# Recognition of the oxoglutarate dehydrogenase inhibitor by a nanobody

The only tryptophan in this target, the oxoglutarate dehydrogenase inhibitor from Variovorax, sits in a loop, part of a site that mixes nonpolar side chains with basic ones. A nanobody directed at that site was mutated in successive candidates, each compared with the parent sequence, meaning the best design up to that point. All structures and binding outcomes here were predicted, and none was measured.

Target sequence: MPRLFIEGPTGIADVVQLQIPRTTVGRSLANTIVLDDLRVSRLHAVIDLEAPFFIVKDLWSKNGVYLNGRKVHARALSSGDTLNVGDCSIRFIAEKDYEEAVAEPLGSIPGFQMHRMVSSAP

Starting nanobody: QVQLVESGGGSVQAGGSLRLSCAASGQTFSIRVMGWFRQAPGKEREGVAALIKPFDITYYADSVKGRFTVSLDNAKNTVYLQMNSLKPEDTALYYCAASTGPDIEPFDPSDYDYWGQGTQVTVSA

This is the structural model for those sequences.
């Protein structure tokens, strides 16, 4: 399963696994991924599995969904893509890239391995 | 202006199924979210399910997840609540609600602009 590397406006990072077939994103506690950010709509976006692709979809949010700096309504995600939702940053990492991501220095995927934040990765 | 009319309520034994309908009329193009709420005697109204019209995104209360399904027939401006594996604790007056606002809490009744009159669901043990 792909994972999301989430960093909020306070710099707190988290890693979340996507739910199949739908992961919801927003400020409301009803979402799969809850973003504590006033610039995030309560029901902001979803990430759907439409095999073989994961599609991010904007739910007519107030501030929009940005994919690699471009505002999108619906778009397929590729490994390494960055979503911006409000002041939050979300990196989409495909399963096949976990091993490469784990082996790289923290500068490539910050906060991915909280347990190893003081150790050098291979 | 939007008007909502629920139907499909009734009495069933535990384990049974019911399908509620909510027909919307009026300026329905302005509706962004449809919600189902319920209120049992002596309890506060609680959210059950919600559907967001772009992409038909659905949200469910934990107590009904896996048993209830909300869907939309956009051509008929009608939202449905399929209720399976019903339990006595599902007994309540069920309300359809709609919001035209862009930012709502799906299970907060104060964020919904339009309400139906409700339809009774009774589940006997």
């Amino acid at each position: 399963m792909p994972r999301l590397f989430i960093e909020g406006p306070t710099g707190i990072a988290d890693v979340v696994q996507l739910q199949i077939p739908r992961t919801t994103v927003g400020r409301s506690l009803a979402n799969t991924i809850v973003l504590d950010d006033l610039r995030v709509s309560r029901l902001h976006a979803v990430i759907d599995l439409e095999a073989p692709f994961f599609i991010v979809k904007d739910l007519w949010s107030k501030n929009g969904v940005y994919l690699n700096g471009r505002k999108v309504h619906a778009r397929a995600l590729s490994s390494g893509d960055t979503l911006n939702v409000g002041d939050c940053s979300i990196r989409f990492i495909a399963e096949k890239d976990y091993e490469e991501a784990v082996a790289e220095p923290l500068g490539s995927i910050p906060g991915f391995q909280m347990h190893r934040m003081v150790s050098s990765a291979p | 202006q939007v008007q909502l009319v629920e139907s499909g309520g009734g009495s069933v034994q535990a384990g049974g199924s019911l399908r509620l309908s909510c027909a919307a009329s009026g300026q329905t193009f302005s509706i962004r979210v449809m919600g189902w709420f319920r209120q049992a005697p002596g309890k506060e109204r609680e959210g059950v399910a919600a559907l967001i019209k772009p992409f038909d995104i659905t949200y469910y209360a934990d107590s009904v997840k896996g048993r209830f399904t909300v869907s939309l027939d956009n051509a008929k401006n009608t939202v449905y609540l399929q209720m399976n594996s019903l339990k006595p604790e599902d007994t309540a007056l069920y309300y359809c609600a709609a919001s035209t606002g862009p930012d709502i809490e799906p299970f907060d009744p104060s964020d919904y602009d339009y309400w139906g009159q409700g339809t009774q669901v009774t589940v006997s043990a």

Residues are numbered sequentially along each chain, not by an antibody scheme. In the starting model, the nanobody's CDR1 met target Trp60, CDR2 covered target Leu43, Val46 and Leu59, and the acidic CDR3 faced target Arg27 and Arg42.

## 1. p.Phe55Leu and p.Ile104Gly

Computed binding went down sharply with p.Phe55Leu and p.Ile104Gly. In the parent sequence, CDR2 Phe55 lay against target Lys57 and His73, and CDR3 Ile104 against target Leu43. Both mutations removed nonpolar surface, but their effects could not be separated, and the candidate could not be placed reliably.

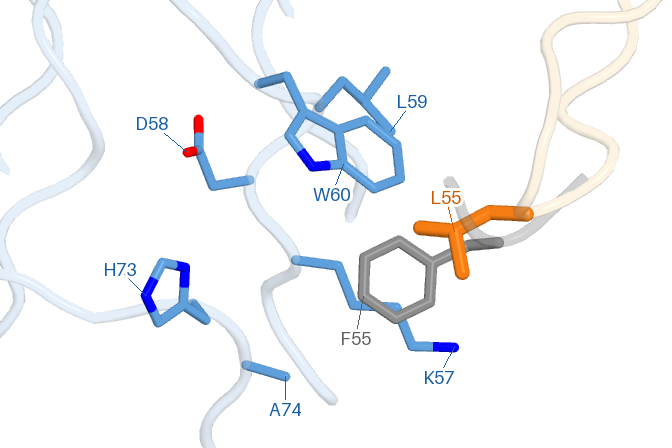
The p.Phe55Leu site near target Lys57 and His73, with the old side chain gray, the new one orange and target residues blue. The close-ups each come from a single predicted structure, whose polar contacts are dashed; the text follows the consensus of the predictions, so the two can differ.

## 2. p.Arg32Ile and p.Asp103Gly

The pair p.Arg32Ile and p.Asp103Gly greatly underperformed in silico. CDR1 Arg32 had rested on target Trp60, while CDR3 Asp103 had formed salt bridges with target Arg27 and Arg42. No dependable complex emerged, and the loss of either interaction could have contributed.

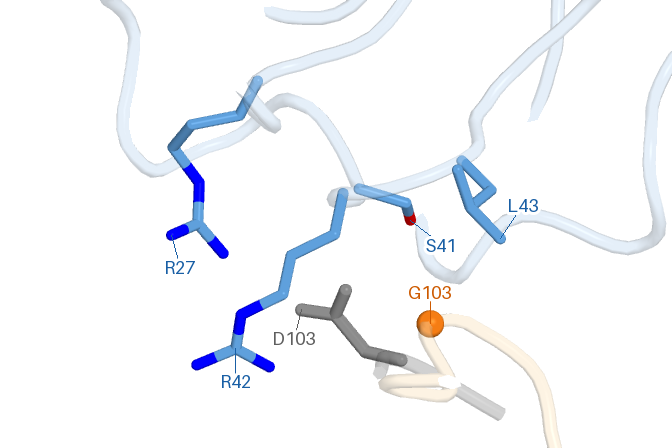
The p.Asp103Gly site with target Arg27, Ser41 and Arg42.

## 3. p.Phe55Val

On its own, p.Phe55Val lowered computed binding. The new geometry was uncertain, but a short, branched valine probably could not span target Lys57 and His73 as the flat aromatic ring had.

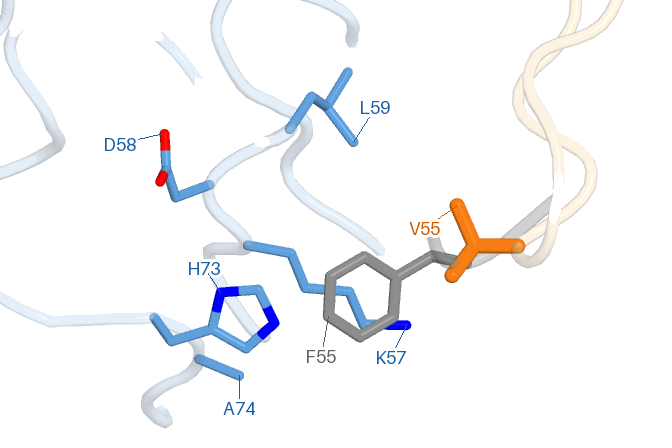
The p.Phe55Val site with target Lys57 and His73.

## 4. p.Glu105Ser

The p.Glu105Ser candidate underperformed the parent sequence in silico. CDR3 Glu105 had touched target Ser28 and hydrogen-bonded to it. Serine gave up both reach and negative charge near a basic surface, a plausible cost, although the model left its position unresolved.

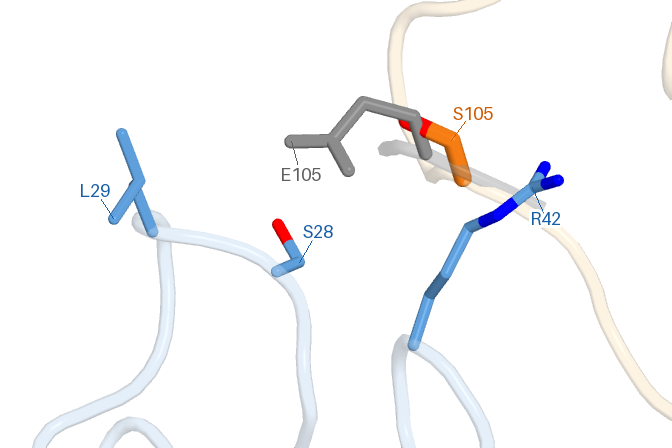
The p.Glu105Ser site with target Ser28 and Arg42.

## 5. p.Glu105Thr

With p.Glu105Thr, computed binding also went down. No trustworthy arrangement was obtained, but the result again suggested that a short hydroxyl side chain was a poor substitute for glutamate opposite target Ser28.

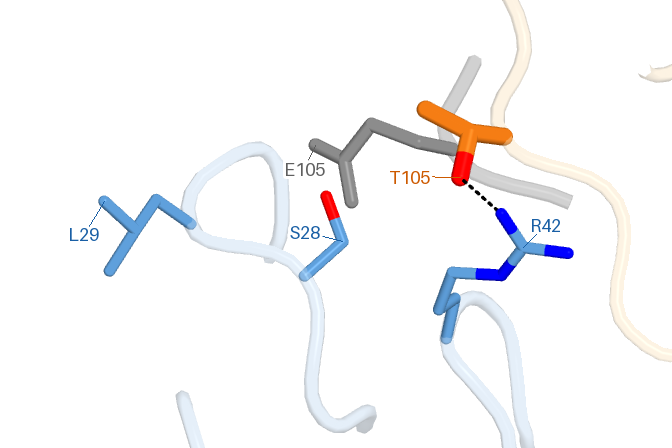
The p.Glu105Thr site with target Ser28 and Arg42.

## 6. p.Thr58Pro and p.Thr100Leu

Together, p.Thr58Pro and p.Thr100Leu sent computed binding up substantially, and both entered the parent sequence. CDR2 residue 58 only grazed target Arg22 before and after, and CDR3 residue 100 had no lasting target contact in either form. Nanobody Lys53, however, now reached target Trp60. Proline restricts the backbone and may have steadied CDR2, but the direct contacts did not explain the gain, and neither mutation could be credited alone.

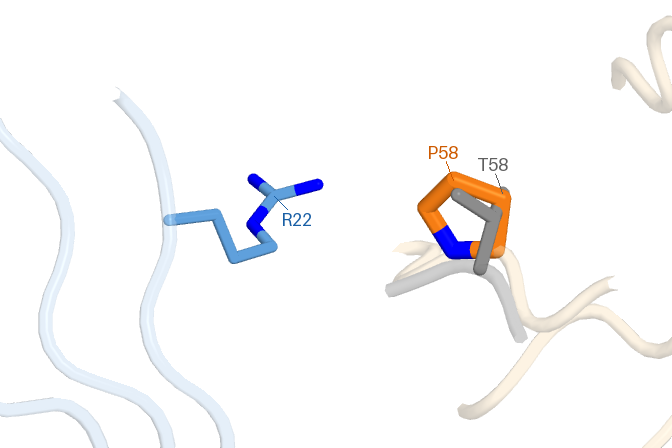
The p.Thr58Pro site with target Arg22.

## 7. p.Phe55Leu and p.Ile57Glu

Combining p.Phe55Leu with p.Ile57Glu caused a steep drop in computed binding. CDR2 Ile57 had nestled against target Arg22, Val46 and Leu59. A carboxylate would be costly to bury beside the latter two, even with an arginine nearby. The nanobody also lost its Phe55 ring, however, and no convincing complex was available to clarify the cause.

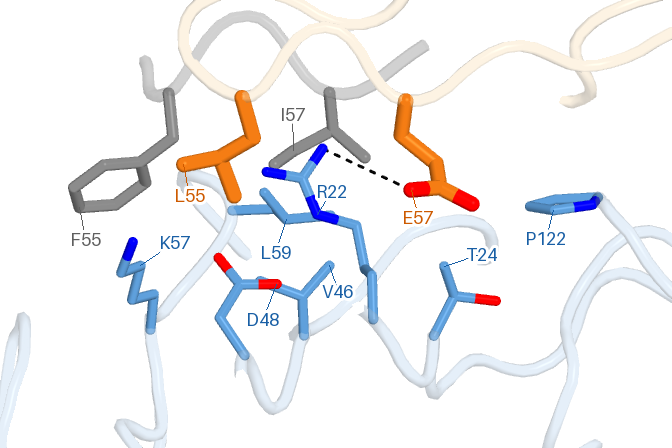
The p.Phe55Leu and p.Ile57Glu sites with target Arg22, Val46, Lys57 and Leu59.

## 8. p.Ile57Val

The p.Ile57Val candidate outperformed in silico and became the parent sequence. Valine retained the contacts with target Arg22, Val46 and Leu59, while neighbouring nanobody Pro58 now settled onto that arginine. Removing one carbon while staying nonpolar may have let CDR2 sit closer.

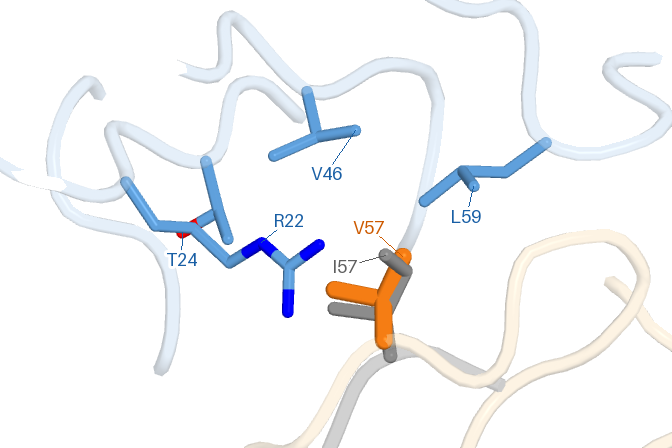
The p.Ile57Val site with target Arg22, Val46 and Leu59.

## 9. p.Asp103Arg

Charge reversal by p.Asp103Arg drove computed binding far down. The aspartate had touched target Ser41 and held target Arg42 through a salt bridge and hydrogen bonds involving the backbone. Its replacement still touched Arg42 but brought like charges together. Nanobody Glu105 gained a salt bridge to that residue while nanobody Asp111 lost its own, a rearrangement that apparently did not compensate.

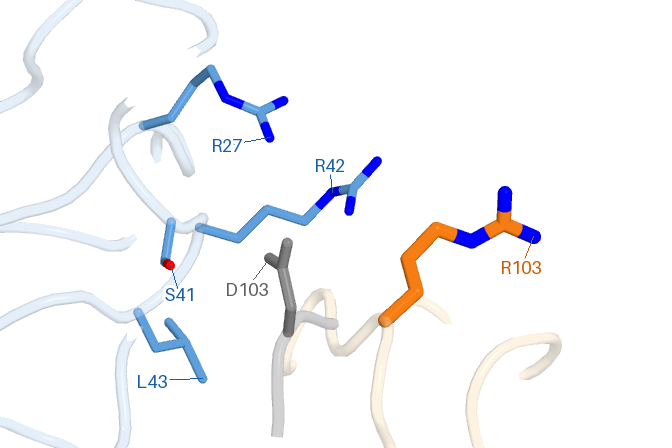
The p.Asp103Arg site with target Ser41 and Arg42.

## 10. p.Ile104Phe and p.Asp111Glu

A large fall in computed binding followed p.Ile104Phe and p.Asp111Glu, both in CDR3. Isoleucine had merely brushed target Arg42 and Leu43, whereas phenylalanine pressed against Leu43, and the new glutamate preserved the salt bridge to Arg42. Nanobody Glu105 lost contact with that arginine, but these modest changes did not account for the size of the fall.

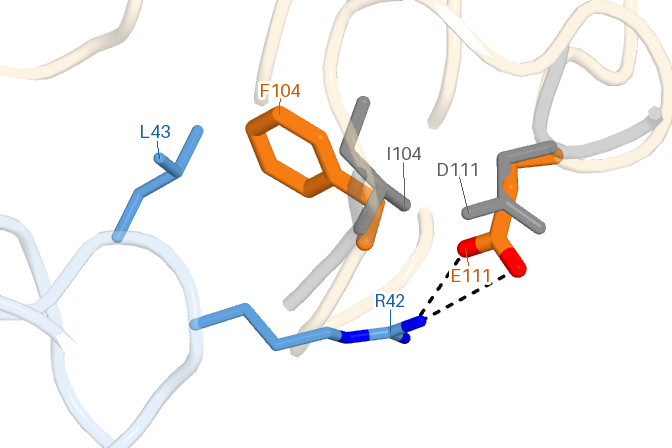
The p.Ile104Phe and p.Asp111Glu sites with target Arg42 and Leu43.

## 11. p.Asp103Asn and p.Pro106Lys

The candidate bearing p.Asp103Asn and p.Pro106Lys underperformed heavily in silico. Asparagine removed a charge that had paired with target Arg42, and lysine put a positive, flexible chain where CDR3 proline had fitted against target Ala30 and Leu43. Either could have been harmful, and the nanobody's placement was doubtful.

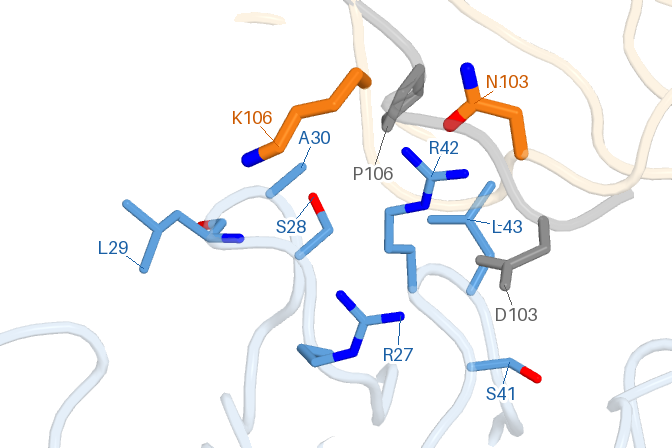
The p.Asp103Asn and p.Pro106Lys candidate laid onto the parent's pose, with target Ala30, Arg42 and Leu43.

## 12. p.Pro106Phe

Computed binding fell steeply with p.Pro106Phe. The complex was poorly defined, but nonpolar character alone seemed insufficient beside target Ala30 and Leu43. Proline's compactness, or its constraint on the loop, probably mattered.

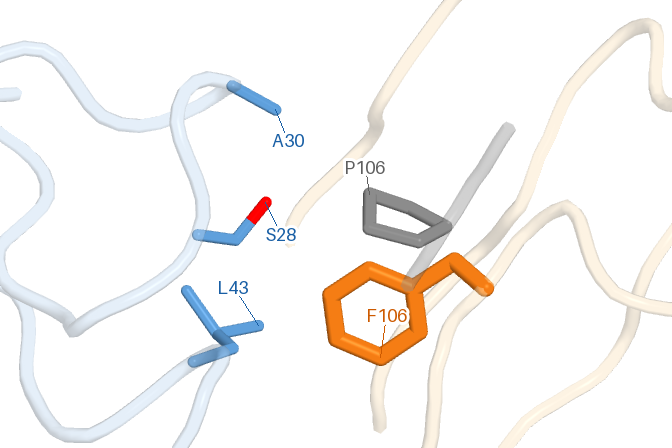
The p.Pro106Phe site with target Ala30 and Leu43.

## 13. p.Asp56Arg

The mutation p.Asp56Arg left computed binding essentially level and was not retained. CDR2 Asp56 had scarcely reached target Arg22. Arginine hydrogen-bonded to it through the main chain, while nanobody Lys53 lost contact with target Trp60. Tolerance of a reversed charge suggested that this side chain contributed little.

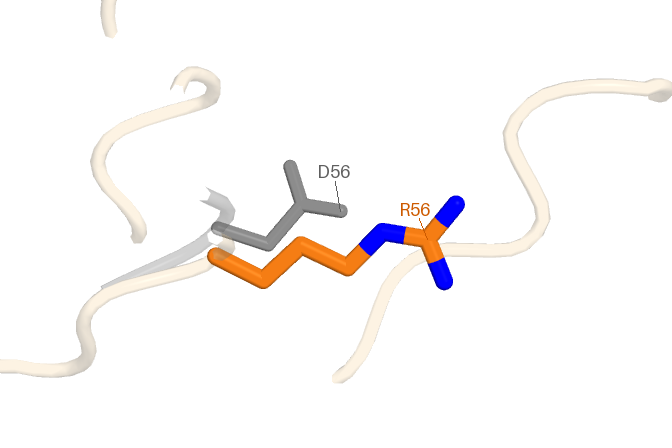
The p.Asp56Arg site, with no target residue near enough to draw.

## 14. p.Arg32Lys

Computed binding went up with p.Arg32Lys, which joined the parent sequence. Like arginine, lysine lay on target Trp60, whose ring suits a long cationic side chain. Elsewhere, nanobody Ile52 reached target Leu59, and the backbones of nanobody Phe55 and Asp56 hydrogen-bonded to target Arg22, although nanobody Tyr59 lost its contact and hydrogen bond with target Asn31. The benefit may therefore have come from a reseating of CDR2.

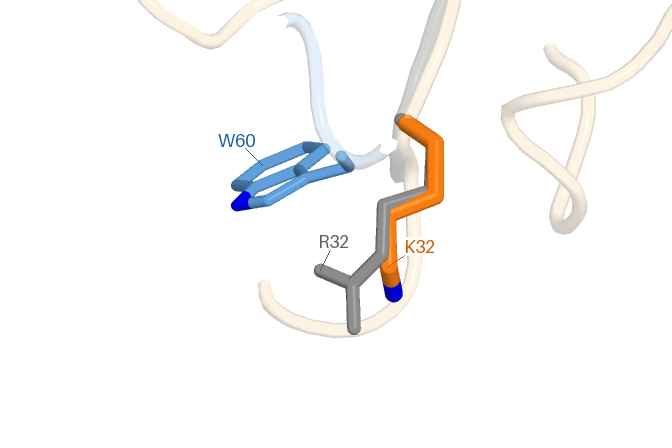
The p.Arg32Lys site with target Trp60.

## 15. p.Glu105Phe

In silico, p.Glu105Phe underperformed the parent sequence. The ring still touched target Ser28 and Arg42 but made no hydrogen bond to the serine. Nanobody Asp111 also lost its salt bridge to that arginine, although nanobody Asp103 gained packing there. As with serine and threonine, the missing carboxylate was a likely cause.

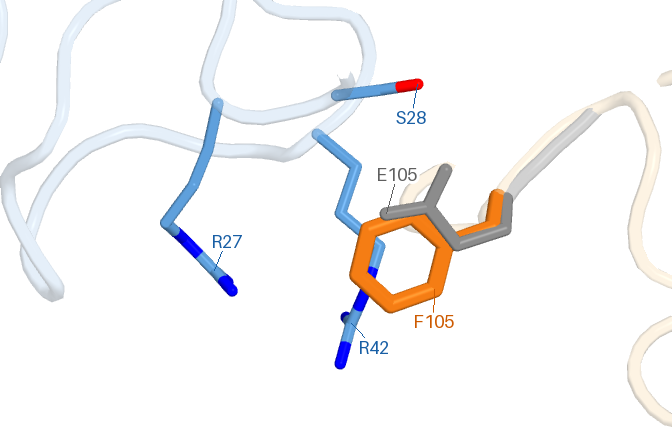
The p.Glu105Phe site with target Ser28 and Arg42.

## 16. p.Tyr59Lys

Introducing p.Tyr59Lys lowered computed binding greatly. CDR2 Tyr59 had covered target Thr24, Ala30 and Leu43. Lysine hydrogen-bonded to the threonine and the alanine's backbone but no longer met the leucine. Contacts of nanobody Pro58 with target Arg22 and nanobody Phe107 with target Ala30 also vanished, so the added hydrogen bonds apparently could not repay the lost packing.

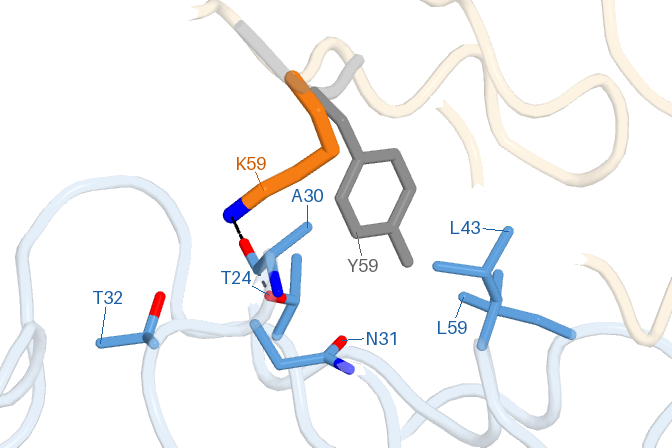
The p.Tyr59Lys site with target Thr24, Ala30 and Leu43.

## 17. p.Tyr59Gly

The p.Tyr59Gly candidate underperformed by a wide margin in silico. It yielded no reliable structure, but glycine had no side chain to offer target Thr24, Ala30 or Leu43, which again pointed to the value of the ring.

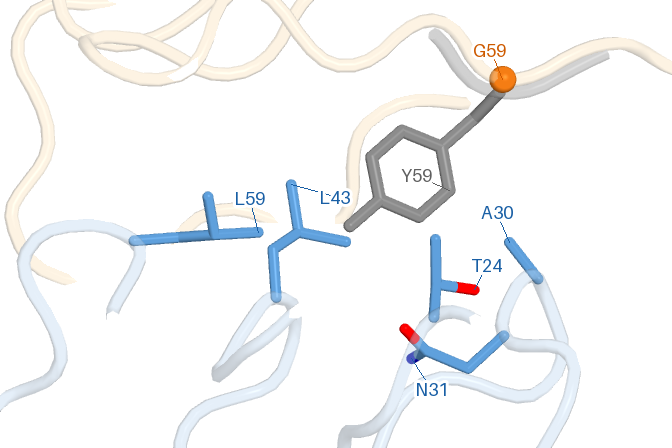
The p.Tyr59Gly candidate laid onto the parent's pose, with target Thr24, Ala30 and Leu43.

## The resulting design and the site's preferences

The best design carried p.Arg32Lys, p.Ile57Val, p.Thr58Pro and p.Thr100Leu. It far outperformed the starting nanobody in silico, and its interface was predicted with confidence.

Final nanobody: QVQLVESGGGSVQAGGSLRLSCAASGQTFSIKVMGWFRQAPGKEREGVAALIKPFDVPYYADSVKGRFTVSLDNAKNTVYLQMNSLKPEDTALYYCAASLGPDIEPFDPSDYDYWGQGTQVTVSA

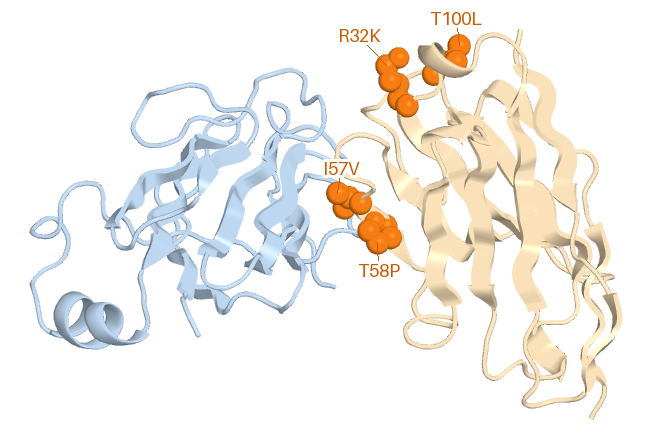
The whole final complex, with the target pale blue, the nanobody pale orange and mutated side chains as orange spheres.

The predictions favored a largely nonpolar CDR2 face: aromatic Phe55 against target Lys57 and His73, compact Val57 against target Val46 and Leu59, and aromatic Tyr59 across target Thr24, Ala30 and Leu43. Opposite target Trp60, they preferred lysine to arginine at nanobody position 32. Nanobody Pro58 and Leu100 were supported only as a pair.

In CDR3, they favored acidic side chains, with Asp103 and Asp111 pairing with target Arg42 and Glu105 reaching target Ser28, alongside a compact Pro106 against target Ala30 and Leu43. Nanobody position 56 tolerated a charge reversal. The changes to avoid, on these predictions, were a positive charge at nanobody position 103, loss of the carboxylate at 105, a bulky replacement at 106, and removal of the aromatic ring at 55 or 59.